Student: The target is the anti-sigma factor antagonist from Paracoccus.

Target sequence: MELTANDQGEQVVVTLAEPRIDAAIATRFKDTMREIITKHRKPVLVDMRSVQFMDSSGLGAMIAVHKAMPQGVHLTLQDLTPDVMRVFRLTRMDSVFQIKASGDQQEMTT

Starting binder: SPEAEARAFSERYPEAVKSVMYDMLLEGAMERPEEEAFRIFGRRFTERFPAEAREIPGPEETFRRVHRVVHGLQSPQ

Computed backbone of the complex, before any changes:
């Protein structure tokens, strides 16, 4: 599983270099994220620009990660791909997570 | 279209869909056979949101559209 964590002082940036967050890696993703949360105990930003696919197992793991955050310490998901965002919106999970776009230059073409 | 209908349902009953989907996703209920997942959704929707359930001719059938779209978006075209 390609996941890196970079402590930037004010937050930890987690980069998911996996094209699919599905049943094959959902448990391992959840457990790794819990270790990061426990170690750093500060806001976490998950860069999801490489994630092209997420099934219900992956989404459930993300919810479990959200629940593991300390009170007042935020989990932010950044740069969800269109297909992943559609699943979040359809299930209303877009209202559970803080979702951001870091740059719109690629999306602001003509 | 089936996707448009699923989106309209989710937008019309946002708190109900959010509440039931959150628990189902967290508990792994979406990984069960389709008929079981539909029954779980319908039962929980009706129990938690009885007024909304009376407006729908079967929350189980309505959820089938949401479930189909979610799986369709997760599958290769």
């Amino acid at each position: 599983m390609e996941l890196t964590a970079n402590d930037q002082g004010e937050q930890v940036v987690v980069t998911l270099a996996e094209p699919r967050i599905d049943a094959a890696i959902a448990t391992r993703f959840k457990d790794t994220m819990r270790e990061i949360i426990t170690k750093h105990r500060k806001p976490v930003l998950v860069d999801m620009r490489s994630v092209q696919f997420m099934d219900s197992s992956g989404l459930g793991a993300m919810i479990a990660v959200h629940k593991a955050m300390p009170q007042g310490v935020h989990l932010t998901l950044q740069d969800l791909t269109p297909d992943v965002m559609r699943v979040f919106r359809l299930t209303r999970m877009d209202s559970v997570f803080q979702i951001k776009a870091s740059g719109d230059q690629q999306e602001m073409t003509t | 279209s089936p996707e448009a209908e699923a989106r309209a349902f989710s937008e019309r009953y946002p708190e109900a869909v959010k509440s039931v989907m959150y628990d189902m996703l967290l508990e792994g209920a979406m990984e069960r056979p389709e008929e079981e997942a539909f029954r779980i959704f319908g039962r929980r929707f009706t129990e938690r949101f009885p007024a909304e359930a009376r407006e729908i001719p079967g929350p189980e059938e309505t959820f089938r559209r949401v479930h189909r779209v979610v799986h369709g978006l997760q599958s290769p075209q």

Tutor: Every structure and binding outcome here is a prediction, with no measurement behind it.

Student: What happens with E to Q at position 3 and S to A at position 10 of the binder?

Tutor: The pair is predicted to boost binding and becomes the reference, the design we build on. In helix 1, position 3 gives up its salt bridge to target R86. A10 loses serine's hydrogen bond to the backbone of target L90, but still rests against that residue and now reaches R92. A small nonpolar group may suit this spot, though neither replacement is tested alone.

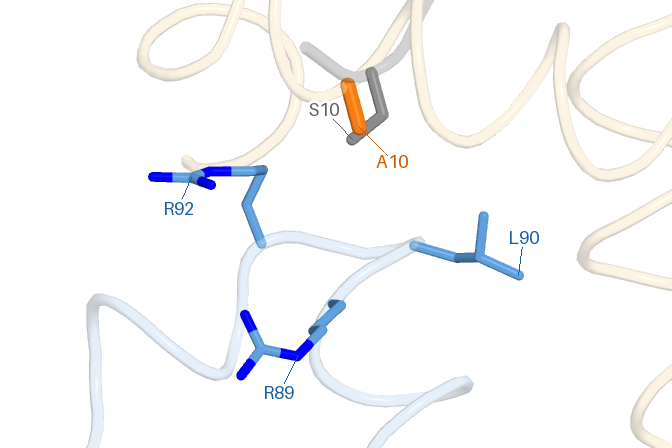
S to A at position 10 near target R89, L90 and R92, with the old side chain gray, the new one orange and target residues blue. Each close-up shows one of several predicted models, with close polar atoms joined by dashes; the description keeps to bonds found in a majority of the models.

Student: How about K to M at position 18 with E to Y at position 31?

Tutor: That variant is far less likely to bind, by the model, and has no reliable placement. In the reference, K18 in helix 2 lies against target R92 and V96, while loop residue E31 hydrogen-bonds to target S57. Both charges disappear, and either loss could matter.

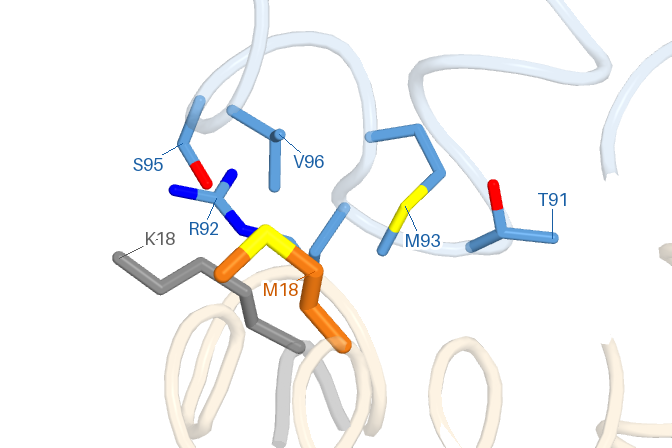
K to M at position 18, overlaid on the reference pose near target R92 and V96.

Student: And H to Y at position 71?

Tutor: It scores far below the reference, and its position on the target is uncertain. H71, in the binder's helix 5, has no consistent target contact, so the contacts don't explain this.

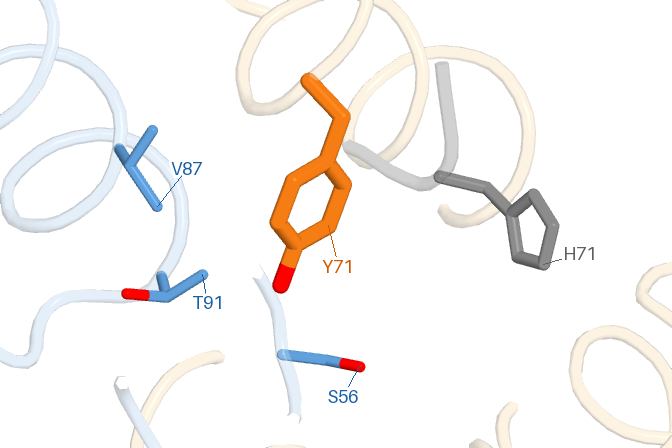
H to Y at position 71, overlaid on the reference pose with target S56, V87 and T91.

Student: What about M to Q at position 21 and Q to V at position 74?

Tutor: Together they are predicted to weaken binding greatly, leaving no dependable pose. M21 in helix 2 sits against target T91, and Q74 in helix 5 touches target D55 and hydrogen-bonds to S56. Glutamine makes the first site more polar, while valine cannot form that bond and favors helices less. Either could be responsible.

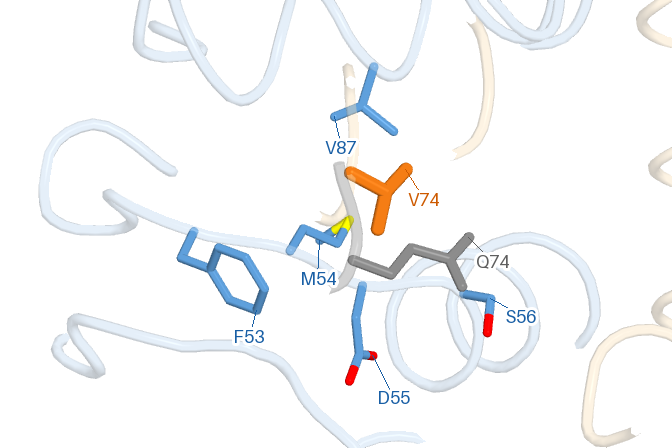
Q to V at position 74, overlaid on the reference pose near target D55, S56 and V87.

Student: Suppose the only replacement is Q to E at position 74?

Tutor: The modelled interface deteriorates sharply. E74 no longer holds target D55 or S56, perhaps because D55 repels the new negative charge. Binder A10, V17 and M30 also lose contacts, although V66 gains one with target L90.

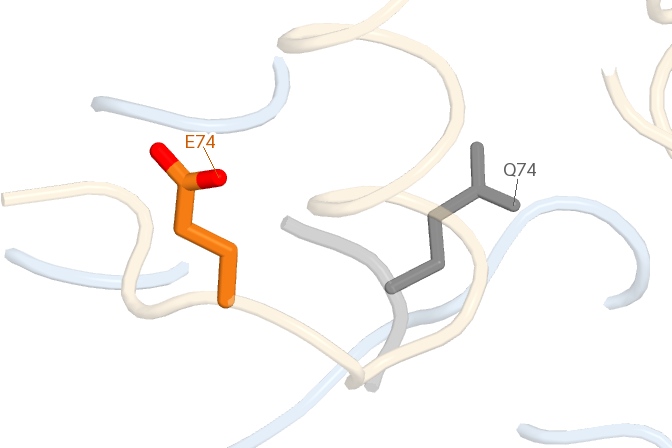
Q to E at position 74, with the reference binder overlaid on the variant's pose.

Student: What does K to E at position 18 do?

Tutor: It is predicted to diminish binding severely, with no trustworthy placement. Lysine's long chain lies along target R92 and V96. Glutamate might seem a natural partner for arginine, but its shorter hydrocarbon stretch or reversed charge apparently suits this site poorly.

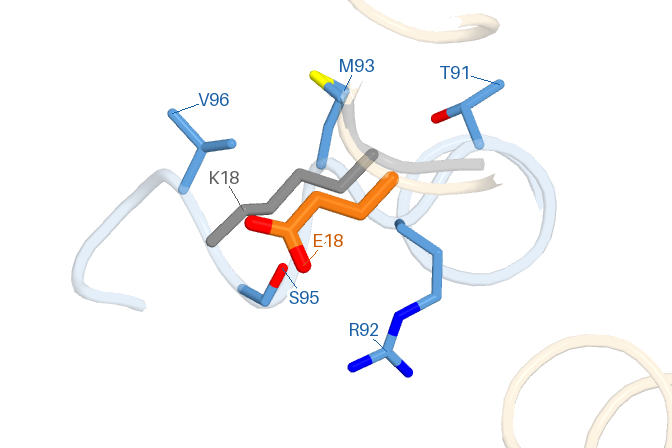
K to E at position 18, overlaid on the reference pose near target R92, S95 and V96.

Student: And A to W at position 10 with Q to R at position 74?

Tutor: This scores far below the reference, with no settled pose. Tryptophan may be too bulky where A10 meets target L90 and R92. Arginine could in principle pair with target D55, but may disturb the hydrogen bond to S56. Their effects can't be separated here.

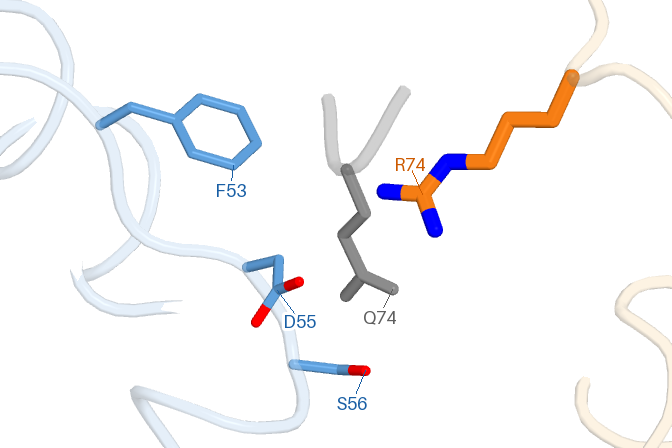
Q to R at position 74, overlaid on the reference pose near target F53, D55 and S56.

Student: How does L to V at position 25 fare?

Tutor: By the model, it is much less likely to bind, and its placement is unresolved. L25 in helix 2 reaches a largely hydrophobic target patch formed by S56, L59, I63 and M93. Valine is also nonpolar, but is probably too short to fill it.

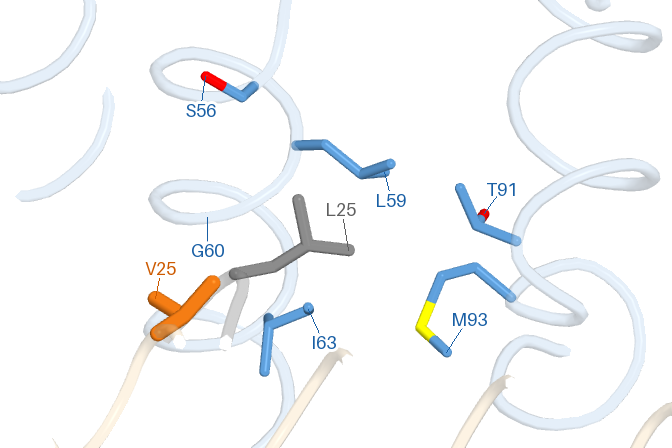
L to V at position 25, overlaid on the reference pose near target L59, I63 and M93.

Student: What of K to M at position 18 plus Q to L at position 74?

Tutor: They are predicted to weaken binding greatly, and no reliable complex emerges. The binder loses a charge beside target R92 and V96, and the amide that bonds to target S56. This variant can't tell us which matters.

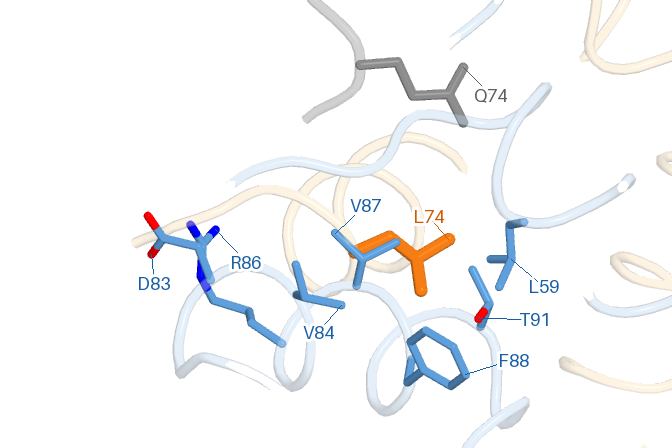
Q to L at position 74, overlaid on the reference pose near target L59, V87 and F88.

Student: And L to F at position 25 with P to R at position 76?

Tutor: The modelled interface improves, and both replacements enter the reference. F25 keeps leucine's partners and adds target T91, suggesting that the ring fills the patch more fully. Binder Y22 gains a hydrogen bond to target H66, and binder L73 reaches target R86. In the binder's tail, P76 only grazes target R20 and R76 has no stable partner, so the contacts point toward F25 without isolating it.

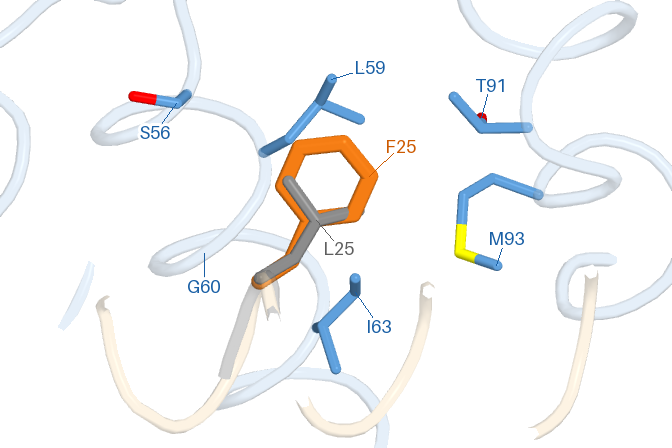
L to F at position 25 among target L59, I63, T91 and M93.

Student: What follows from K to Q at position 18 and F to L at position 25?

Tutor: The variant scores far below the new reference. Q18 keeps target R92 and V96 and even adds a hydrogen bond to S95. However, L25 loses target T91, and binder Y22 no longer nestles against target H66. An extra hydrogen bond does not guarantee a better design.

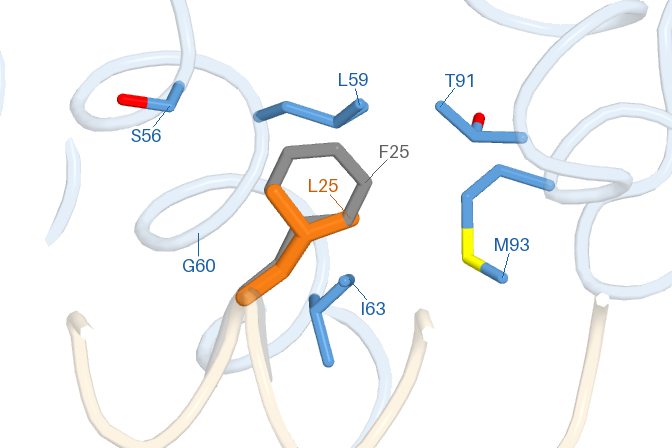
F to L at position 25 near target I63, T91 and M93.

Student: How about I to E at position 40?

Tutor: Predicted binding is essentially unchanged, so the reference stays. Neither residue at this helix 3 position steadily touches the target, which may explain the tolerance.

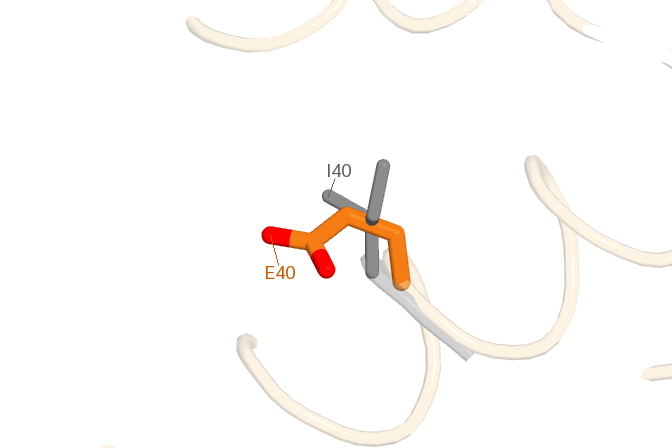
I to E at position 40, with no target residue close enough to draw.

Student: And V to E at position 69 with L to P at position 73?

Tutor: Binding becomes far less likely, by the model, with no credible pose. V69 brushes target L90, and L73 leans on target R86 and V87. Glutamate puts a charge near a leucine, and proline may break helix 5, so either could do harm.

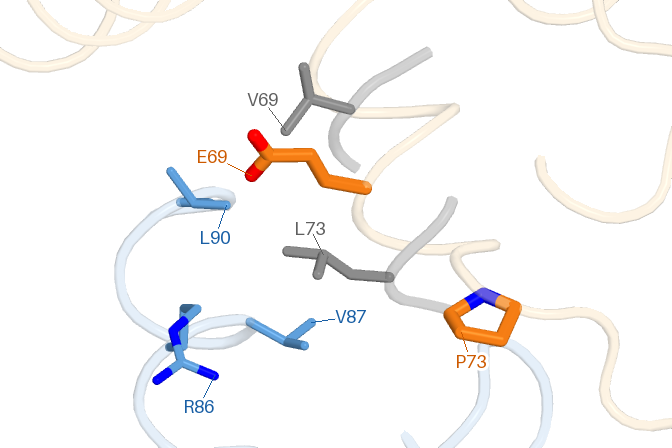
V to E at position 69 and L to P at position 73, overlaid on the reference pose near target R86, V87 and L90.

Student: What about Q to R at position 74 and Q to M at position 77?

Tutor: The modelled interface deteriorates badly. In this reference, Q74 hydrogen-bonds to the backbone of target M54 and touches D55 and S56, whereas R74 meets only target F53. Position 77 loses its backbone hydrogen bond to target R20, and binder L73 loses target V87. This end of the binder seems to sit less snugly.

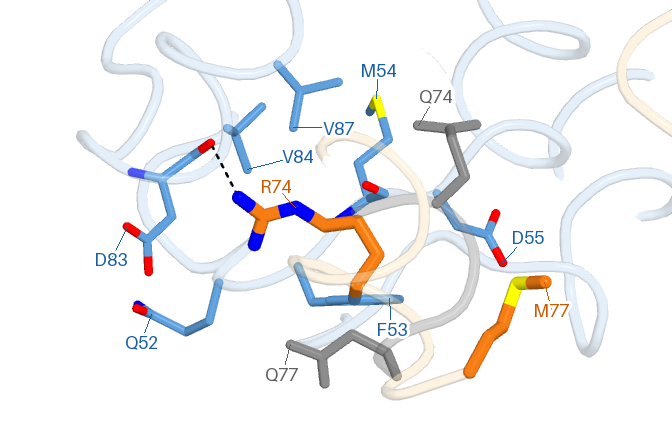
Q to R at position 74 and Q to M at position 77 near target F53, M54 and D55, with the reference binder overlaid on the variant's pose.

Student: And Q to L at position 74 alone?

Tutor: It is predicted to strengthen binding and joins the reference. L74 gives up the hydrogen bond but stays against target D55 and S56 and adds V87, so hydrophobic packing plausibly repays the loss. Binder A6 and R76 also gain contacts with target L90 and F53, respectively. This casts suspicion on M18 in the earlier pairing, although that variant also lacks F25 and R76.

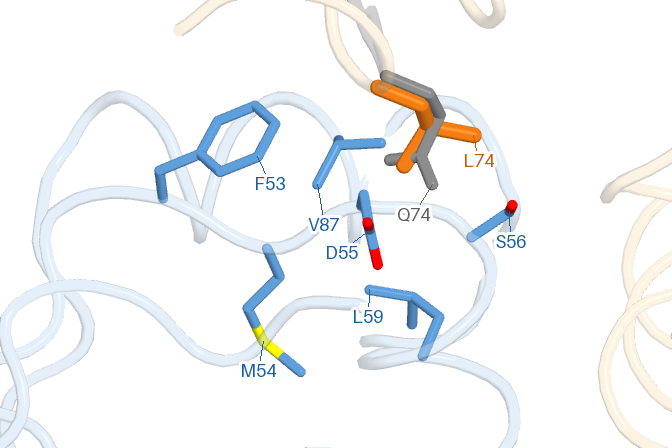
Q to L at position 74 beside target D55, S56 and V87.

Student: What does K to R at position 18 give?

Tutor: It scores about level with the reference, which keeps K18. Arginine touches the same target residues, R92 and V96, consistent with a preference for a long, positive side chain.

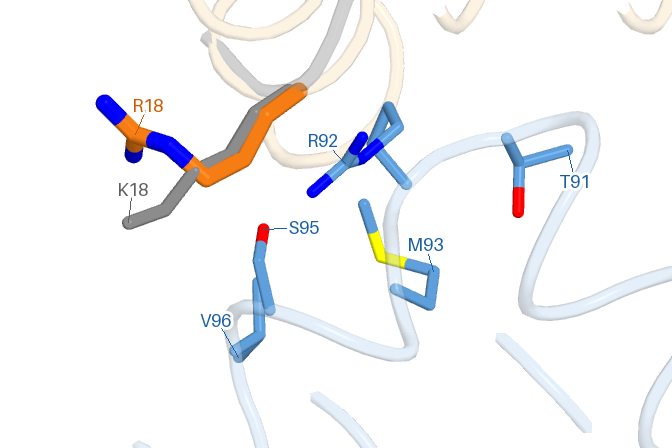
K to R at position 18 beside target R92 and V96.

Student: How does A to I at position 10 do?

Tutor: It is predicted to diminish binding greatly. I10 still meets target L90 and R92, but binder A6 loses L90 and binder V17 loses target T91, while binder V69 and V70 gain L90. The branched side chain may force the helices to sit differently.

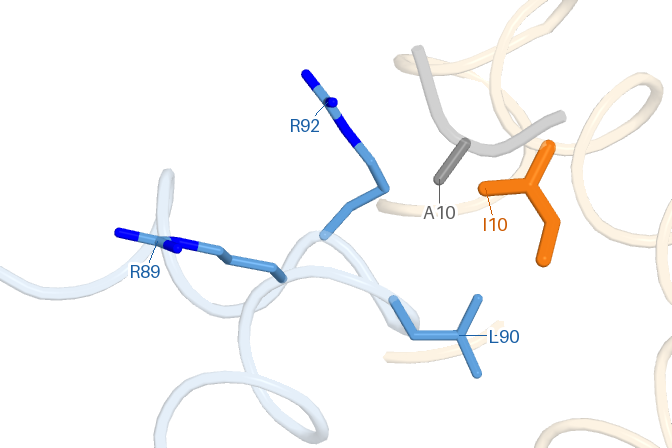
A to I at position 10 near target R89, L90 and R92.

Student: And F to L at position 25 by itself?

Tutor: That falls far below the reference, with no dependable placement. With the replacement isolated, the ring's fit among target L59, I63, T91 and M93 looks important to this design.

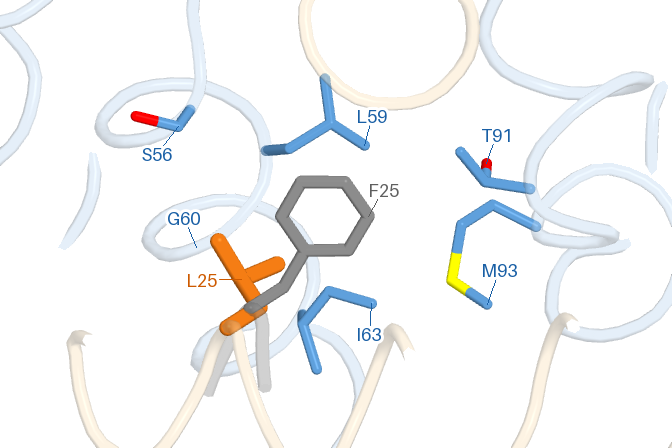
F to L at position 25, overlaid on the reference pose near target L59, I63, T91 and M93.

Student: What about Q to E at position 3 with D to E at position 23?

Tutor: Predicted binding hardly moves, and neither is kept. E3 regains its salt bridge to target R86, while binder A6 loses target L90. Position 23 in helix 2 has no lasting target contact either way. The salt bridge appears dispensable.

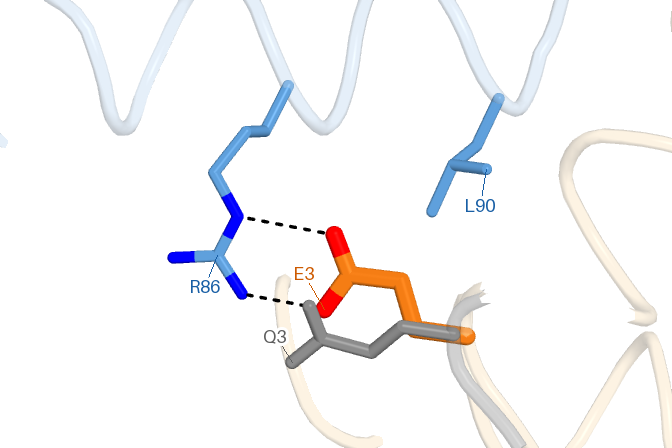
Q to E at position 3 near target R86 and L90.

Student: Which design is best overall?

Tutor: The one carrying Q3, A10, F25, L74 and R76. It scores far above the start, and its interface is predicted with confidence.

Final binder: SPQAEARAFAERYPEAVKSVMYDMFLEGAMERPEEEAFRIFGRRFTERFPAEAREIPGPEETFRRVHRVVHGLLSRQ

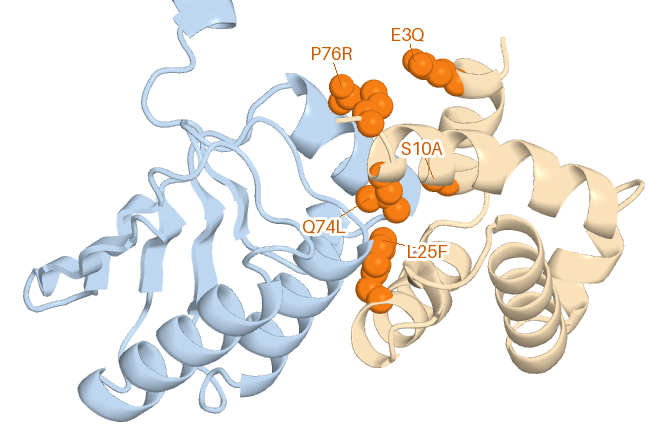
The final complex, with the target pale blue, the binder pale orange and side chains that differ from the start as orange spheres.

Student: So what does this target want from a binder?

Tutor: The predictions favor well-fitted hydrophobic side chains on helices 2 and 5: phenylalanine at 25 against target L59, I63, T91 and M93, and leucine at 74 reaching target V87. They also favor a small residue at 10 beside target L90, and a long, positive one at 18 along target R92 and V96. Binder M21, Y22, L26 and L73 extend the packing, while E31, R76 and Q77 make polar links to target S57, D83 and R20, respectively, though none of these is tested alone.

They argue against bulk at 10, glutamate at 18 or 74, and smaller side chains at 25, and less certainly against proline at 73 or arginine at 74. Tyrosine at 71 is also disfavored, so a position without target contacts is not always free to change.